# Reading an antibody interface with L-dopachrome isomerase

The target is a molluscan L-dopachrome isomerase, or possibly one domain of it.

Target sequence: MTLTSVSAVVKTNVPRQSIKKDFLSKFTEYLCETYNTESKRVIVEIHPDTHMMRGGLSAPMMNIEFYHNTDVISQTTKQKHATGMAKFMAEELRIPVDRVLVLFFDTRKCT

Its site combines helices and loops, and the binder is an antibody Fv.

Starting design: VH: QVQLVQSGAEVKKPGSSVKVSCKASGYRFYISRISWVRQAPGQGLEYLGYIMVIIDETNYNEKFKGRVTITADKSTSTAYMELSSLRSEDTAVYYCARRVFDVKKRRTYFVWGQGTMVTVSS VL: DVVMTQSPLSLPVTLGQPASISCRSSQSLLDDDGDSYLNWFQQRPGQSPRRLIYKASNRDSGVPDRFSGSGSGTDFTLKISRVEAEDVGVYYCMQDLQRAWTFGQGTKLEIK

Here is the predicted structure of the unmutated complex.
Amino acid sequence: MTLTSVSAVVKTNVPRQSIKKDFLSKFTEYLCETYNTESKRVIVEIHPDTHMMRGGLSAPMMNIEFYHNTDVISQTTKQKHATGMAKFMAEELRIPVDRVLVLFFDTRKCT
Amino acid sequence: QVQLVQSGAEVKKPGSSVKVSCKASGYRFYISRISWVRQAPGQGLEYLGYIMVIIDETNYNEKFKGRVTITADKSTSTAYMELSSLRSEDTAVYYCARRVFDVKKRRTYFVWGQGTMVTVSS
Amino acid sequence: DVVMTQSPLSLPVTLGQPASISCRSSQSLLDDDGDSYLNWFQQRPGQSPRRLIYKASNRDSGVPDRFSGSGSGTDFTLKISRVEAEDVGVYYCMQDLQRAWTFGQGTKLEIK
């Protein structure tokens, strides 16, 4: 049985100094809980200090590229899942929820 | 440490409803999945449902569909389970529980509330 | 839904003797890495359940080594090498492959 595997690539203009040393483990925990999986099936990476702009503003922001193999993320549910990740980032990095963009990629459909 | 502390015992009449609380401490409640399980006297454990707090997503055992409602209040770090149209066979100890993932130890733990006895009698 | 079936449901045992409990799932609990998502819980009288075994065969922290788990896929066994008085209680197998957990019926272990 193939269980859920997820990989998140986080790009942000938040400075490296603002990222707590337990951020990756907390994000891993969130993903494990949300997608009913374990840390061995979760890859997270964060790229701070990135030159980014959205809507002409360089205020704190984030892009998340989220790779997954689960039907839990679908056309009808993706906004709820994107909001969940944005709420997590707002709590941990103080980025406004509306400045976190999540792109979903189903790895079963990528070739 | 993660703890789940439940509300006290309740005595209810048939046809009424009960709402059991489960207060979480020592953890980020908003990323939690809180599950509810009950146990009638002398019987086994029976799953009722869960809530994924951050996305406000619930799932219910079909046996209890229409009678069980699970909610959460992020501001008080408290989950609730409400069971309506109570019957004598709903007499049970009700537990909240969650699976906690310890990333450093690469292990999961189960944390159970202490249980809430609900007695349904005329 | 994954149905979990335990046997026996009642298990009287003499102190110091071994005990064995079986659990069968209606579908495979295996993942691609060969892990089976089967837990064993102990519930002592008046207490919340306590996990003993995870992923079929791994003892949880603080669990005495007289407890062992075996099996894979659909058939699982919990063994107690020498039963002690403190082992009295009900034992449940449980699958957490799905978010909606399902439990076996429970096996009541008693000292005869």

The target's helices contribute residues within S25–T34 and K80–E92, and its loops contribute M1–L3, N36–R41 and V72. Numbering is sequential along each chain. All structures and outcomes here are computed predictions, untested by experiment.

Each variant is built on, and compared with, the best design so far. Substitutions carry forward only where stated.

## 1. Heavy-chain R99->F

In CDR-H3, R99 hydrogen-bonds to target N36. Is R99->F tolerated without loss of affinity?

Result: No, predicted affinity falls sharply. Phenylalanine only grazes target E33, and the hydrogen bond disappears. A rigid, uncharged ring probably suits this acidic neighbourhood poorly.

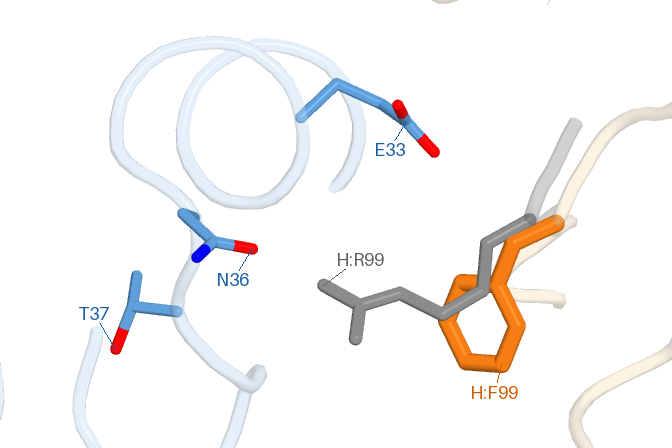
Heavy-chain R99->F, with the old side chain gray, the new one orange, and target E33, N36 and T37 blue. Here and below, any dashes link polar atoms that lie close in one sampled model; the description keeps to bonds found in a majority of the models.

## 2. Light-chain D35->Y

D35 of CDR-L1 forms a salt bridge with target K40. Would you expect D35->Y to help this binder engage the target?

Result: No, it is predicted to hinder engagement severely. Tyrosine makes little contact with K40 and apparently cannot replace the charge pairing.

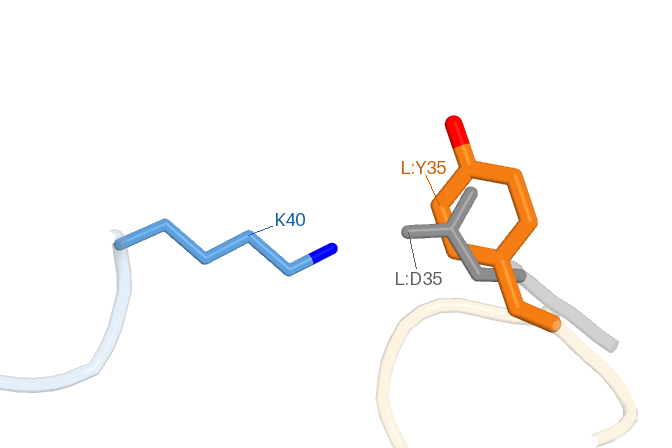
Light-chain D35->Y beside target K40.

## 3. Light-chain L97->F

L97 of CDR-L3 rests against target M1 and L3, and its backbone hydrogen-bonds to target N36. Which direction does binding move with L97->F?

Result: Nowhere; predicted binding stays about flat. Phenylalanine keeps these contacts, suggesting that either hydrophobic side chain fits.

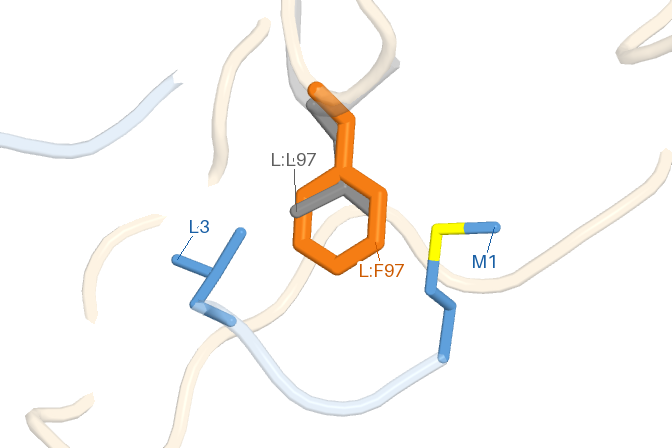
Light-chain L97->F with target M1 and L3.

## 4. Heavy-chain D56->L

D56 of CDR-H2 only brushes target K80. Does D56->L reduce the binder's affinity?

Result: No, predicted affinity is essentially unchanged. Leucine makes no lasting contact, and there was probably little to lose.

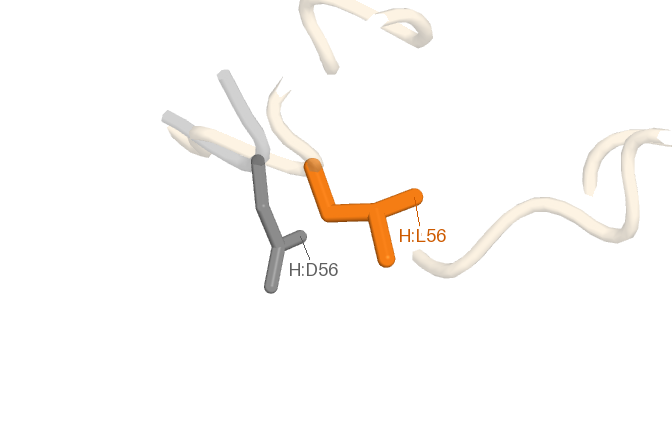
Heavy-chain D56->L, with no target residue near enough to draw.

## 5. Light-chain D32->G + Y37->D

In CDR-L1, D32 shares a backbone hydrogen bond with target M1 and touches target T2. Y37 lies against target L3 and hydrogen-bonds to target E38. Up, down, or flat: binding after D32->G + Y37->D?

Result: Down, in the prediction. Glycine merely skims target L3, and the new aspartate has no steady partner. A looser loop or the missing ring could be responsible, but the pair does not separate them.

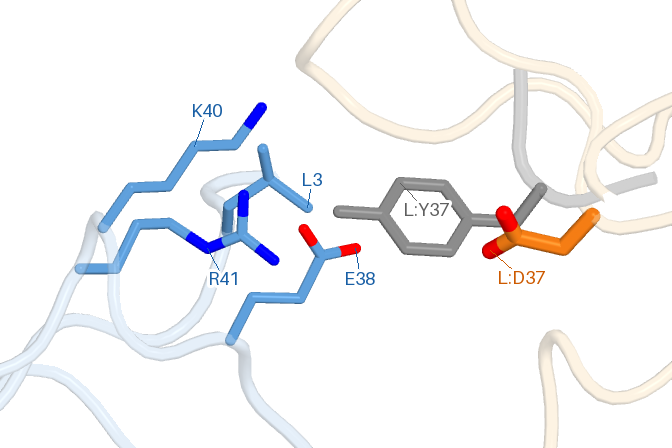
Light-chain Y37->D with target L3, E38, K40 and R41.

## 6. Heavy-chain D56->S

D56 sits just within reach of target K80. With D56->S, is binding tightened or loosened?

Result: Seemingly neither, as modelled. Like leucine, serine finds no steady partner, which suggests a peripheral position.

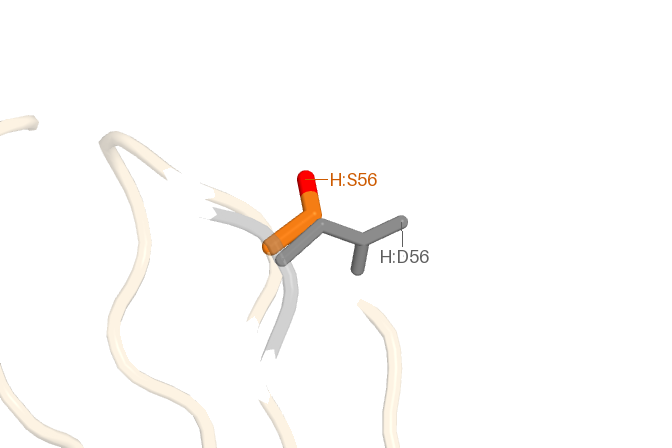
Heavy-chain D56->S, with no target residue close enough to show.

## 7. Heavy-chain Y30->E + I55->T

Y30 of CDR-H1 leans on target F88 and E91 and hydrogen-bonds to target E92. I55 of CDR-H2 touches target K80. Is Y30->E + I55->T tolerated without loss of affinity?

Result: No, predicted affinity drops. Threonine still reaches K80, while glutamate loses the ring's contacts and puts negative charge near target E91. That makes Y30->E the likelier cause, though it is not tested alone.

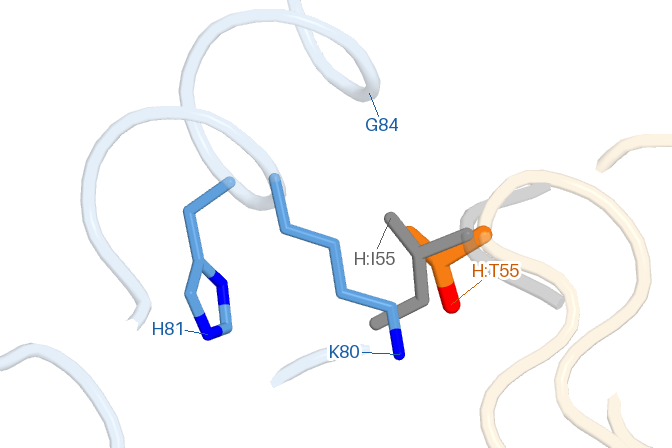
Heavy-chain I55->T with target K80, H81 and G84.

## 8. Heavy-chain R28->S

R28 of CDR-H1 lies against target K26, which is also positively charged. Would you expect R28->S to help this binder engage the target?

Result: Yes, it is predicted to help, and it carries forward. Serine touches K26 only lightly and probably relieves repulsion. Elsewhere, light-chain D32 gains a salt bridge with target R41 and a hydrogen bond to the target L3 backbone.

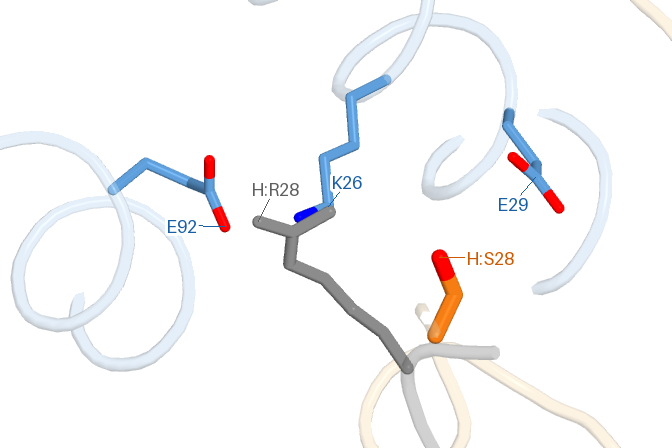
Heavy-chain R28->S with target K26, E29 and E92.

## 9. Light-chain D32->R

D32 now contacts target M1, T2, L3 and R41. Which direction does binding move with D32->R?

Result: Downward, by prediction. Arginine holds none of these contacts. Reversing the charge beside target R41 plausibly turns attraction into repulsion.

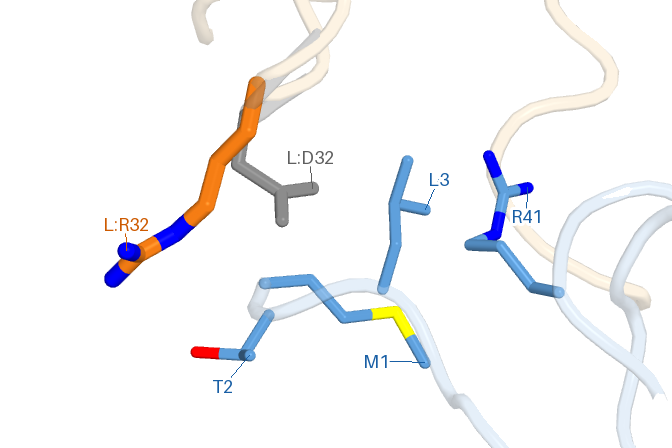
Light-chain D32->R with target M1, T2, L3 and R41.

## 10. Heavy-chain R106->Y + light-chain K55->N

R106 of CDR-H3 grazes target S39. K55 of CDR-L2 forms a salt bridge with target E38, close to target K40. Does R106->Y + K55->N reduce the binder's affinity?

Result: Yes, it greatly reduces predicted affinity. Tyrosine still grazes S39, while asparagine loses steady contact. The missing salt bridge is a plausible cause, although contacts also shift elsewhere and neither substitution is isolated.

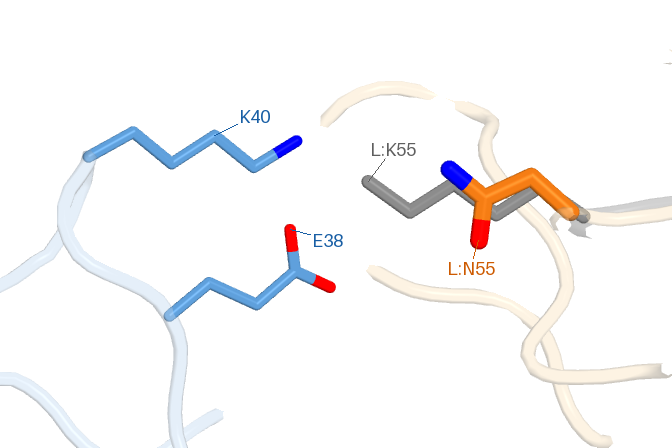
Light-chain K55->N with target E38 and K40.

## 11. Heavy-chain I31->R

I31 of CDR-H1 nestles against target E29, Y30 and F88. Up, down, or flat: binding after I31->R?

Result: About flat, as computed. Arginine still meets both target rings and adds salt bridges to target E91 and E92. Losses elsewhere may offset these, including the bridge between heavy-chain R98 and target E29.

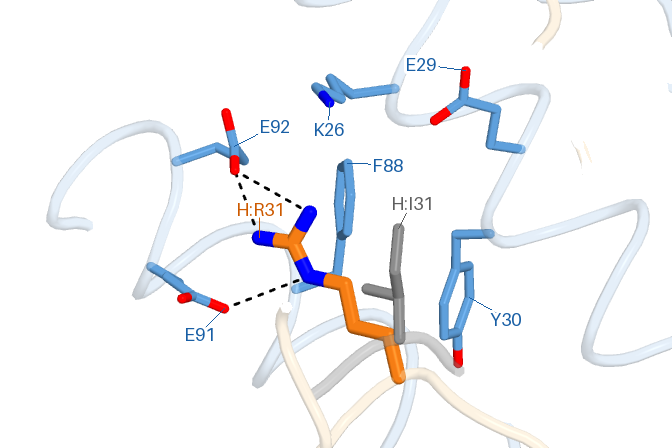
Heavy-chain I31->R with target K26, E29, Y30, F88, E91 and E92.

## 12. Heavy-chain R99->K

In the best design so far, R99 still hydrogen-bonds to target N36. With R99->K, is binding tightened or loosened?

Result: Tightened, by the look of the prediction, and lysine carries forward. It only brushes target E33 and N36, so its own contacts do not explain the gain, though heavy-chain R33 adds a hydrogen bond to the target E33 backbone. Both lysine and phenylalanine give up the N36 bond, suggesting that positive charge or flexibility matters more here.

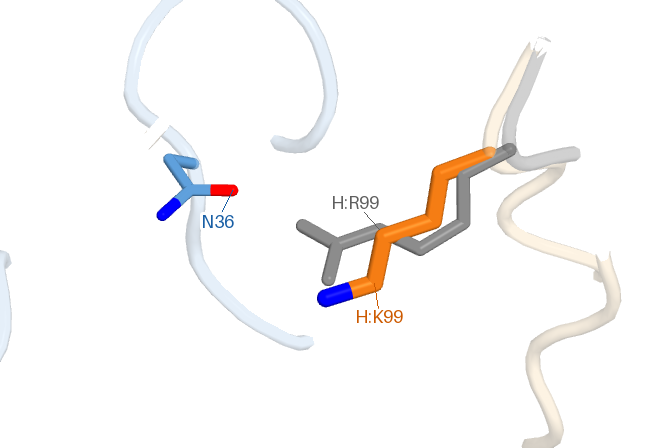
Heavy-chain R99->K beside target N36.

## 13. Heavy-chain D56->Q + light-chain D33->W

Heavy-chain D56 skims target K80, while D33 of CDR-L1 forms salt bridges with target K40 and R41. Is D56->Q + D33->W tolerated without loss of affinity?

Result: Yes, with predicted affinity about unchanged. Glutamine makes no lasting contact. Tryptophan lies against K40 and R41, perhaps compensating for the lost charge with surface contact.

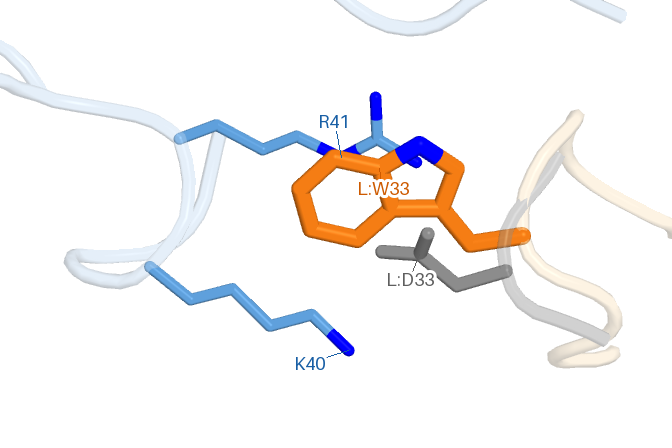
Light-chain D33->W with target K40 and R41.

## 14. Heavy-chain M52->I + light-chain D31->A

M52 of CDR-H2 touches target Y30 and T34. D31 of CDR-L1 touches target L3 and forms a salt bridge with target R41. Would you expect M52->I + D31->A to help engagement?

Result: Yes, the pair is predicted to help, and both carry forward. Isoleucine retains the T34 contact and alanine the L3 contact. Light-chain D33 now also meets target L3, while light-chain Y37 lets go of target E38. These contacts do not clearly explain the gain, and neither substitution can take sole credit.

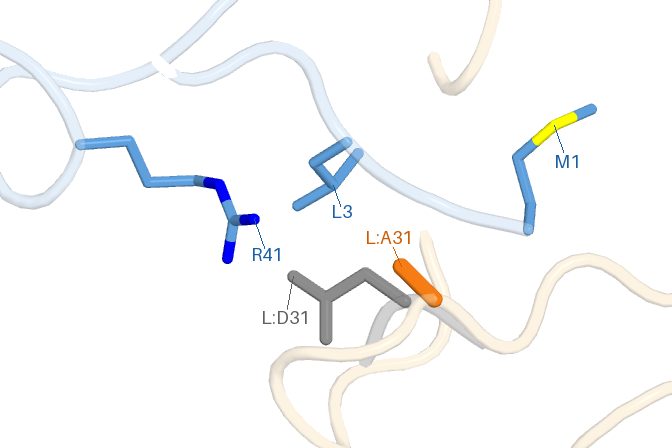
Light-chain D31->A with target M1, L3 and R41.

## 15. Heavy-chain F101->Y

F101 of CDR-H3 sits against target C32, E33 and T37. Which direction does binding move with F101->Y?

Result: Predicted binding stays roughly level. Tyrosine keeps the C32 and E33 contacts, and its hydroxyl appears to add little.

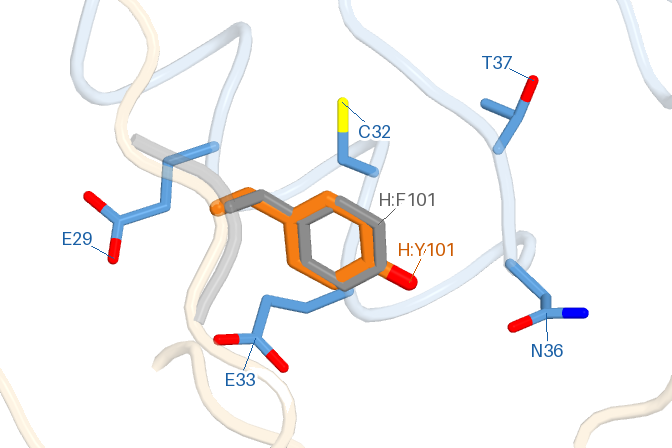
Heavy-chain F101->Y with target E29, C32, E33, N36 and T37.

## The overall best design

Variant 14 is the best, with predicted binding far better than the starting design's. It carries heavy-chain R28->S + M52->I + R99->K and light-chain D31->A.

Final design: VH: QVQLVQSGAEVKKPGSSVKVSCKASGYSFYISRISWVRQAPGQGLEYLGYIIVIIDETNYNEKFKGRVTITADKSTSTAYMELSSLRSEDTAVYYCARKVFDVKKRRTYFVWGQGTMVTVSS VL: DVVMTQSPLSLPVTLGQPASISCRSSQSLLADDGDSYLNWFQQRPGQSPRRLIYKASNRDSGVPDRFSGSGSGTDFTLKISRVEAEDVGVYYCMQDLQRAWTFGQGTKLEIK

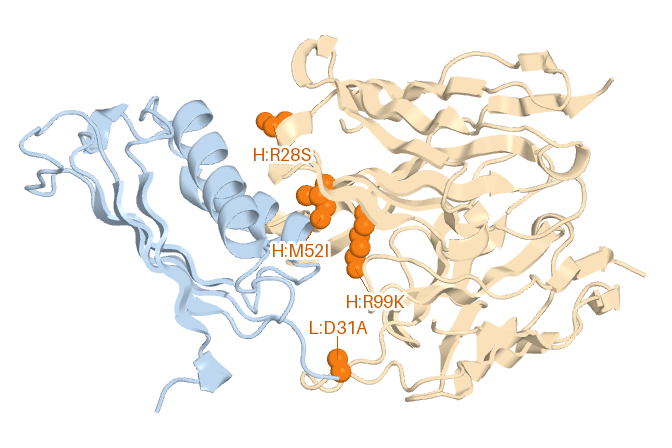
The final complex, with the target pale blue, the binder pale orange, and side chains that differ from the start as orange spheres.

## What this target wants from a binder

Along the target's helices, the predictions favor aromatic and hydrophobic side chains: heavy-chain Y30, I31, I52, I54, I55, F101 and V103. Heavy-chain R98 pairs with target E29 and E33, while heavy-chain R33 and light-chain R99 meet target N36. Several of these roles rest on modelled contacts alone. The variants favor small, neutral serine at heavy-chain 28 and lysine at heavy-chain 99.

At the target's loops, the predictions favor complementary charges: light-chain D32 facing target R41, D35 facing target K40, and probably K55 facing target E38. Light-chain A31, Y37 and L97 cover the target's hydrophobic N-terminus. Heavy-chain 31, 56 and 101 and light-chain 33 and 97 accept the alternatives tried, without clear gain.

The predictions argue against arginine facing target K26 or R41, phenylalanine at heavy-chain 99 and tyrosine at light-chain 35. Paired substitutions also caution against replacing heavy-chain Y30 or light-chain Y37 with an acidic side chain.